Tuning a minibinder against 5-hydroxyisourate hydrolase

The starting design is a minibinder of 65 residues that lays its second strand alongside a strand of its target, 5-hydroxyisourate hydrolase from Pseudomonadota, and rests its first helix on the adjoining sheet. Every structure and binding outcome here is computed rather than measured.

Target sequence: MAVLTSHLLNGVDGSHAGHVGITLEQIDDDGTRRPVLDTRTDAGGRLSAEVEVDGAGSYEMVIASGDYFNDFDLPEAGVQFLTEIVIRFRMPDPAGRYHIPVIMAPHNFSCWWGN

Starting binder sequence: MSDLRVIELENDKVPFVFVMESNLSKETAIRNAELALRHVKKEYGLSEEEFEELLEAFKEKLKKL

Co-folded model of the target and the binder:
Amino acid sequence: MAVLTSHLLNGVDGSHAGHVGITLEQIDDDGTRRPVLDTRTDAGGRLSAEVEVDGAGSYEMVIASGDYFNDFDLPEAGVQFLTEIVIRFRMPDPAGRYHIPVIMAPHNFSCWWGN
Amino acid sequence: MSDLRVIELENDKVPFVFVMESNLSKETAIRNAELALRHVKKEYGLSEEEFEELLEAFKEKLKKL
């Protein structure tokens, strides 16, 4: 089992982004998609999940940032540009740990990753 | 027309990417990147000097956009 972790932060005010929807799909070599995870961050904006991983597969994590910011009282200069954030990556070690934090905002995001 | 711009920071300890709408103000981009890099500093045990180097690299790449 691999361990996938993340921490979502609100780039507008620096707070933790709690209860944000996250899905993960496995994408096989032939393009077939298999759902792996459908969850939400906890109240502290964190995800920690054990996932069964094919080391040769690709994975796509979708973060529902648009839904999160819809409930946030923003000084709106217009419509949110980003409705979701999608990160596609590999997990070549099926027993590895993968940490992919994201700071999300309506018009930008940042991501980093490490061991 | 709006498009996306990307700033990547090259660092041996931690890869970092920042994605922004082309119309995002420089001030907002710097504020958000600093916030992110403070979390990177804490998570990976970077020194203040290492953090400042990453932030300055971000600002330099931002000027070139």

Along the paired strands, binder residues P15, V17, V19 and E21 make backbone hydrogen bonds with the target's W113, C111, F109 and H107, respectively. Between them, the binder's F16 and F18 cover the target's W112, S110 and N108. The binder helix gathers A36, H39, V40, E43 and Y44 around that same tryptophan, W112. Each step below mutates the parent sequence, meaning the best design so far.

The first step checks E21A in silico, and it looks like a wash. Alanine gives up the glutamate's side-chain hydrogen bond to target H107, but it keeps the backbone pairing and still lies against target F81 and H107. That side-chain bond seems dispensable in this setting, and the parent sequence stays as it is.

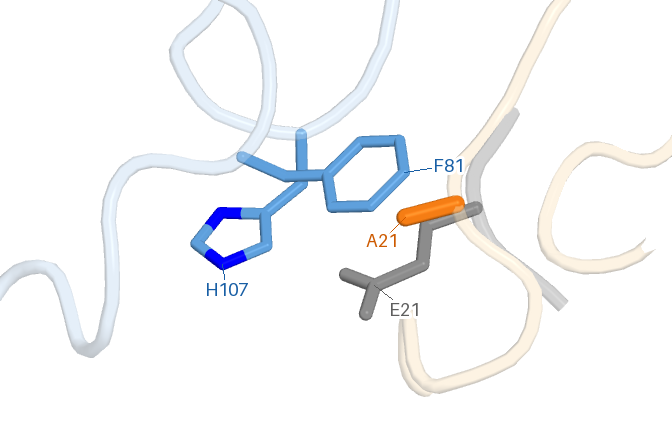
E21A beside target F81 and H107, with the old side chain in gray, the new one in orange and target residues in blue. In every panel, a dashed line is a polar contact in that particular model; the description keeps to bonds found in a majority of the models.

The predicted effect of V17A on binding is detrimental. Valine sits in the middle of the pairing strand, bonded to the backbone of target C111 and nestled against that residue, whereas the alanine variant cannot be placed reliably on the target. Valine's branched side chain favors a strand conformation, so trimming it may cost both packing and strand stability. V17 stays.

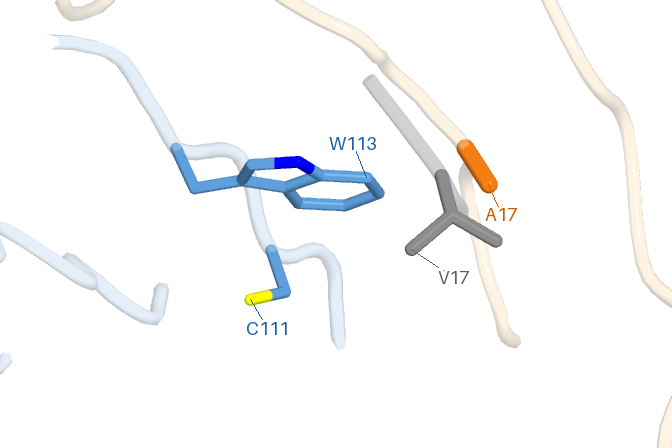
V17A near target C111 and W113, with the variant overlaid on the parent's pose.

Between the parent sequence and the N32S variant, neither is predicted to be the better binder. The asparagine reaches from the helix to hydrogen bond with target N108, while the shorter serine only grazes N108 and target G11. The bond appears to add little here, and the mutation is not kept.

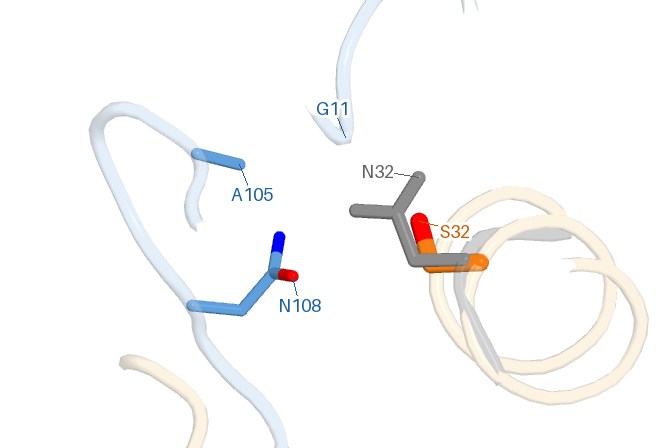
N32S with target G11, A105 and N108.

The next step models P15N, and it appears to enhance binding greatly. Asparagine preserves proline's backbone pairing and packing with target W113 and adds a hydrogen bond to target N115. Nearby, the backbones of binder N11 and K13 also engage N115, although binder V14 slips off target W112.

Proline has no backbone NH and restricts the shape of the chain, so replacing it plausibly lets this end of the strand follow the target further. The gain could come from that freedom, from the new amide side chain, or from both. P15N joins the parent sequence.

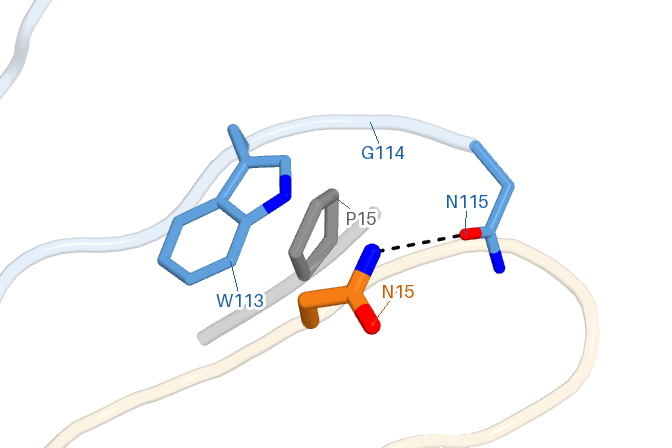
P15N alongside target W113, G114 and N115.

Checked in silico, E21F looks like a downgrade. The ring keeps the contacts with target F81 and H107 and reaches target L82, but it cannot make the side-chain hydrogen bond to H107. Binder L4 also loses its hold on F81, while binder N32 gains a bond to the backbone of target G11. The bulky ring may displace more useful contacts than it supplies, and it is dropped.

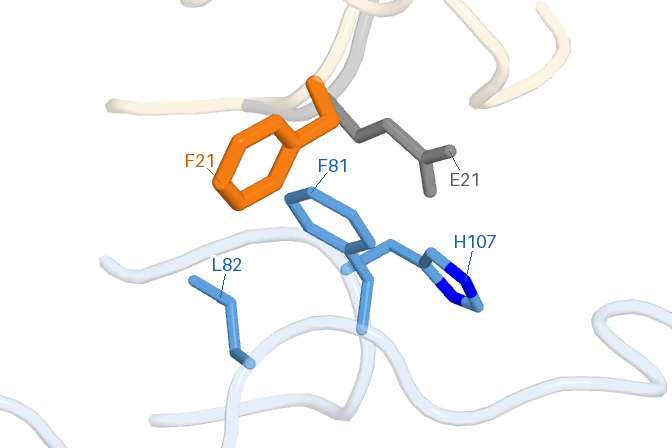
E21F among target F81, L82 and H107.

The computed effect of D12P is neutral. This binder loop residue bonds to target N115 through its backbone, and proline leaves only a glancing contact. The neighboring bonds to N115 may be enough to hold the loop. The parent sequence keeps D12.

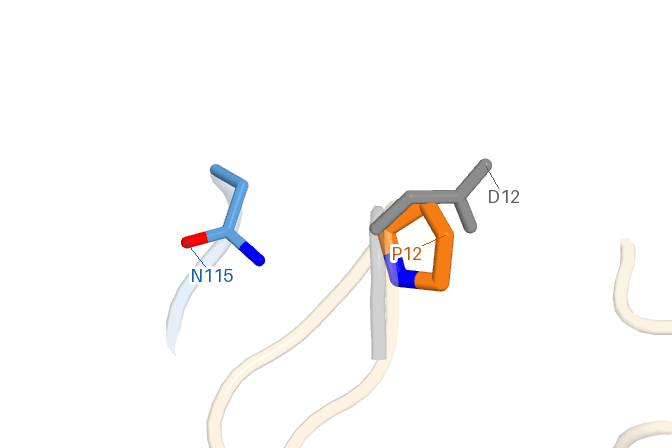
D12P next to target N115.

Of the parent sequence and the A36D variant, the better predicted binder is the parent. Alanine on the helix only brushes target I103, S110 and W112. Aspartate presses against I103 and hydrogen bonds to S110, and new packing appears elsewhere, on target L82 and W113. A likely reason these gains do not pay is the cost of taking a charged carboxylate out of water and placing it among largely nonpolar neighbors.

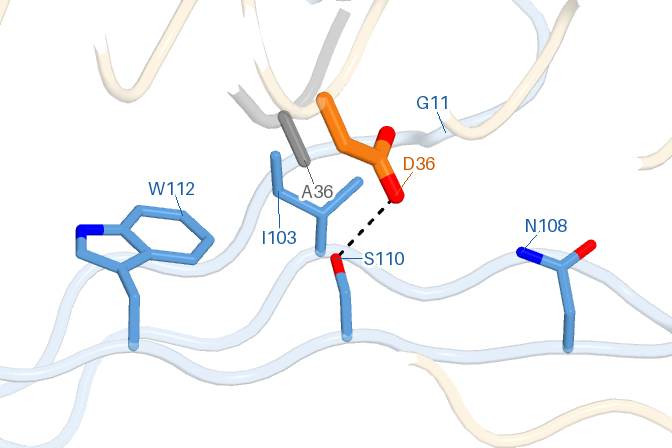
A36D facing target I103, S110 and W112, with G11 and N108 also drawn.

When F16N is modeled, it appears to impair binding severely. The phenylalanine extends from the pairing strand across target S110 and W112, and without it no dependable binding arrangement emerges. A small polar amide presumably cannot replace the broad nonpolar surface that the ring offers the tryptophan. F16 is retained.

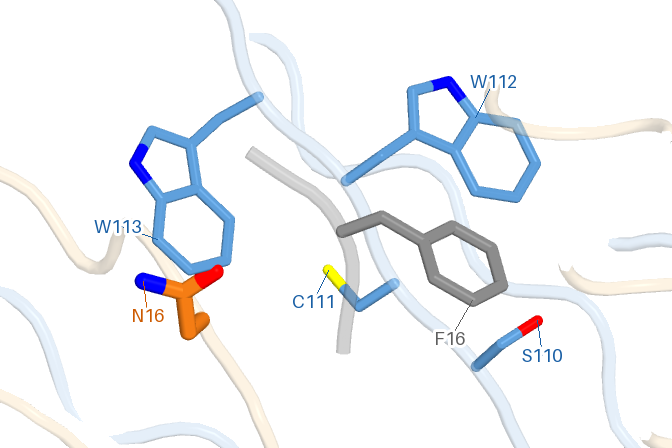
F16N superimposed on the parent's pose, beside target S110, C111, W112 and W113.

An in silico check of L35M suggests an upgrade. In the parent, this helix leucine rests on target G14, and methionine covers both G14 and target G11. Glycines leave the backbone of that target loop exposed, and a longer, flexible side chain may settle over it more easily than branched leucine does. L35M is carried forward with P15N.

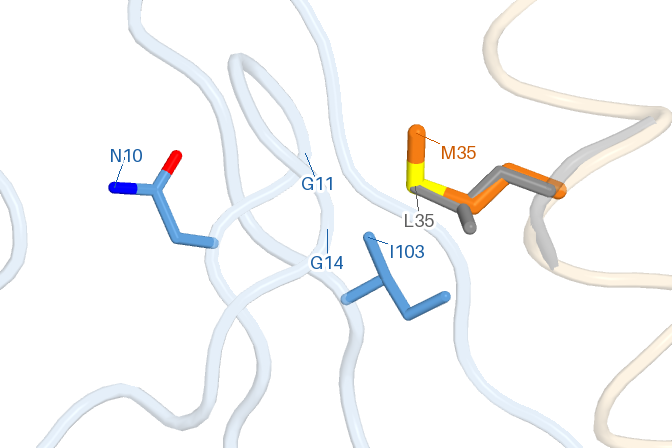
L35M with target N10, G11, G14 and I103.

The predicted effect of A36S is favorable. Alanine now leans on target I103, whereas serine hydrogen bonds to target S110 and sits against target W112. Binder F18 gives up its contact with S110. Aspartate also bonded to S110 from this position, so the difference is probably that serine does so with a small, uncharged group. A36S enters the parent sequence.

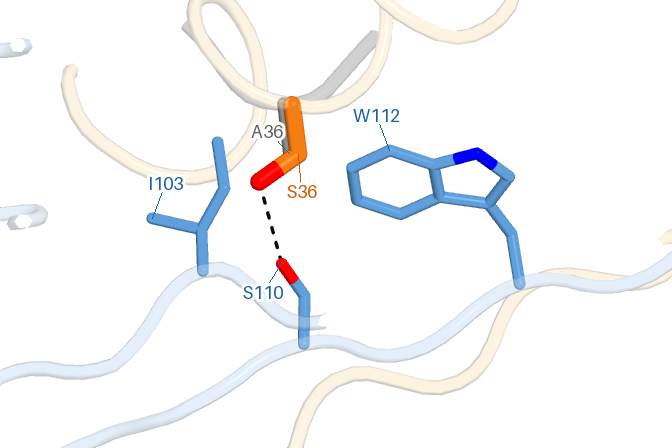
A36S among target I103, S110 and W112.

Comparing the parent sequence with the Y44E variant, the prediction favors the parent by a wide margin. Tyrosine lies on target G114 and hydrogen bonds to its backbone. Glutamate instead bonds to and rests on target W112, while binder V14 and F16 lose their packing on that tryptophan and binder M35 leaves target I103. New contacts with target F81, L82 and S110 do not compensate. The mutation seems both to remove an anchor for the helix and to disturb the nonpolar cluster around W112, so Y44 stays.

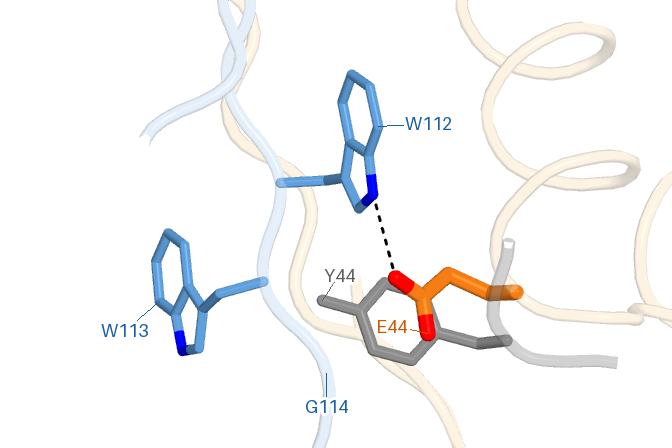
Y44E near target W112, W113 and G114.

E21A is modeled again, on the updated parent sequence, and it appears to impair binding. As before, alanine retains the backbone pairing with target H107 and the packing on H107 and target F81, losing only the side-chain hydrogen bond. The contacts do not explain why that matters now, but a neutral result evidently need not transfer from one parent to another. E21 remains.

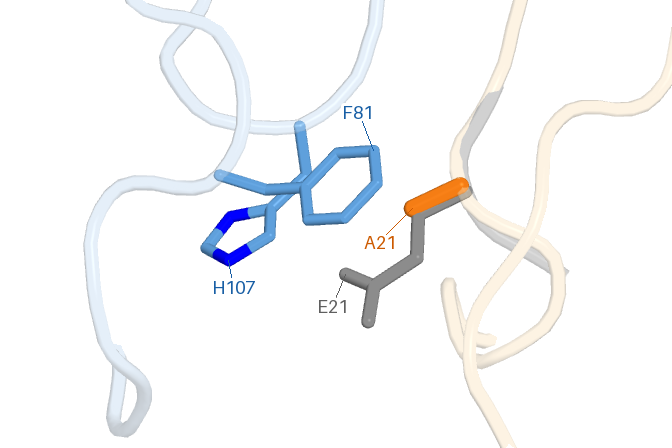
E21A in the updated parent, beside target F81 and H107.

Tested in silico, V19H looks like a downgrade. Both residues pair with the backbone of target F109 and lie against it. Further off, binder F18 regains target S110 and binder V14 loses target W112. The local contacts offer no clear explanation, though the more polar histidine may suit the strand and the neighboring phenyl ring less well than valine. The mutation is set aside.

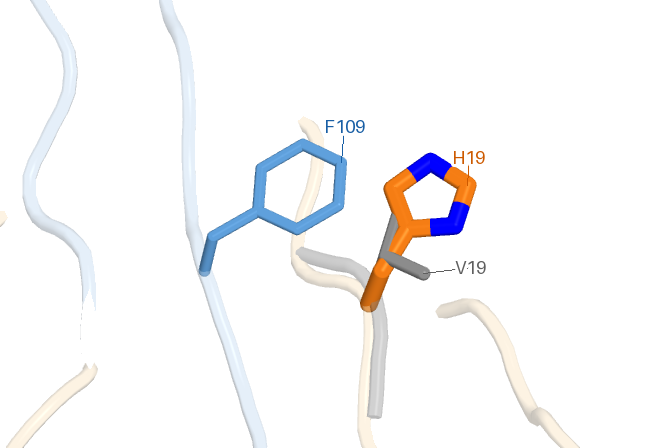
V19H against target F109.

The computed effect of E43S is detrimental. Glutamate stretches from the helix to hydrogen bond with target W112, presumably at the indole NH. Serine makes no lasting contact with the target, and binder V14 again comes off W112. The position seems to need a hydrogen bond acceptor with enough reach, and E43 is kept.

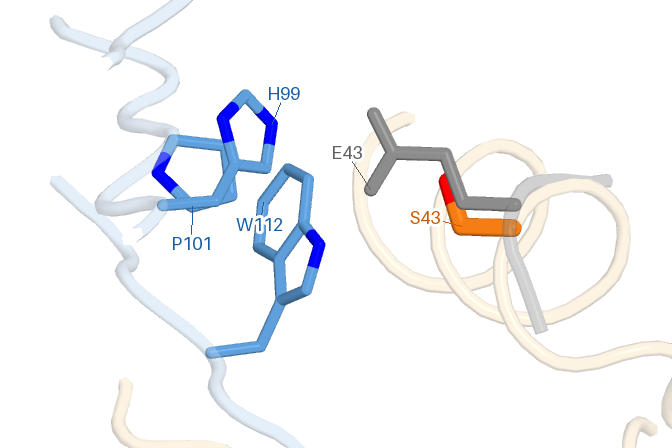
E43S with target H99, P101 and W112.

Between the current parent sequence and a repeat of D12P, neither comes out ahead in the prediction. This time proline preserves the backbone hydrogen bond to target N115. Since the result is neutral with or without that bond, this loop position seems to contribute little by itself. The parent is unchanged.

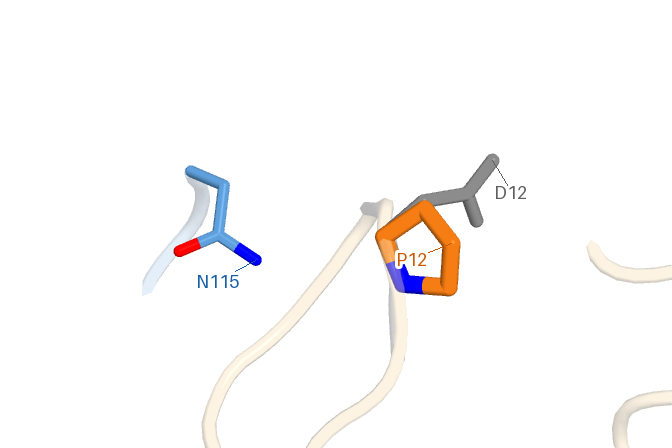
D12P in the updated parent, next to target N115.

This step models F18I, and it appears to weaken binding sharply. Phenylalanine lies over target N108, while isoleucine touches target S110 instead, and binder N32 loses both its hydrogen bond and its packing with N108. Losing the N32 bond was tolerated in the starting design, so the larger problem may be that strand and helix let go of N108 together once the flat ring is gone. F18 stays.

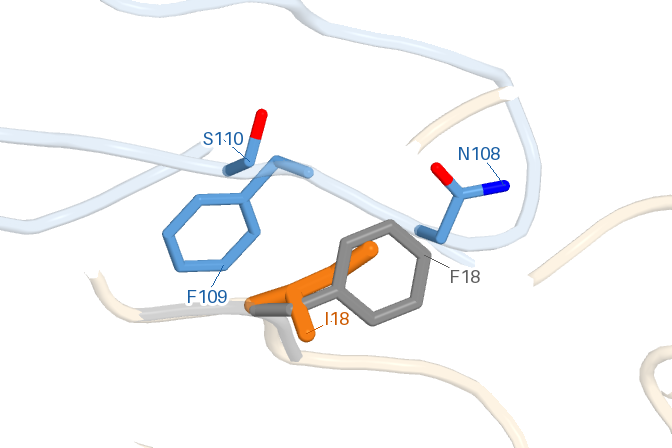
F18I alongside target N108, F109 and S110.

The best design overall carries P15N/L35M/A36S. It is predicted to bind far better than the starting design, with a confidently modeled interface.

Final binder sequence: MSDLRVIELENDKVNFVFVMESNLSKETAIRNAEMSLRHVKKEYGLSEEEFEELLEAFKEKLKKL

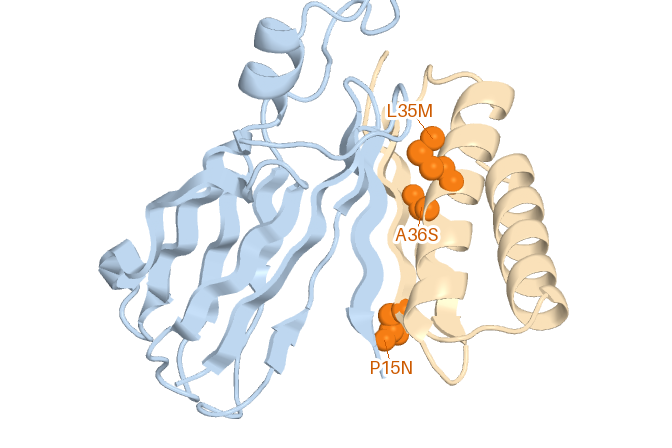
The final complex, with the target in pale blue, the binder in pale orange and the side chains of P15N/L35M/A36S as orange spheres.

For this target, the predictions favor a binder that pairs with the backbone from target H107 to W113 and carries its hydrogen bonds on to N115. On the binder strand, they prefer asparagine to proline at 15, valines at 17 and 19, aromatic rings at 16 and 18, and a glutamate at 21 that bonds to target H107. On the binder helix, they favor a flexible methionine at 35 over the target's glycine-bearing loop, a small neutral hydroxyl at 36 for target S110, a glutamate at 43 that reaches target W112, and a tyrosine at 44 on target G114.

The largest predicted losses come from replacing the binder's aromatic residues F16, F18 and Y44. The predictions also argue against a negative charge at binder position 36, shorter side chains at 17 or 43, histidine at 19 and a bulky ring at 21. Added contacts alone are a poor guide, since the favored side chains also suit their surroundings in size and charge.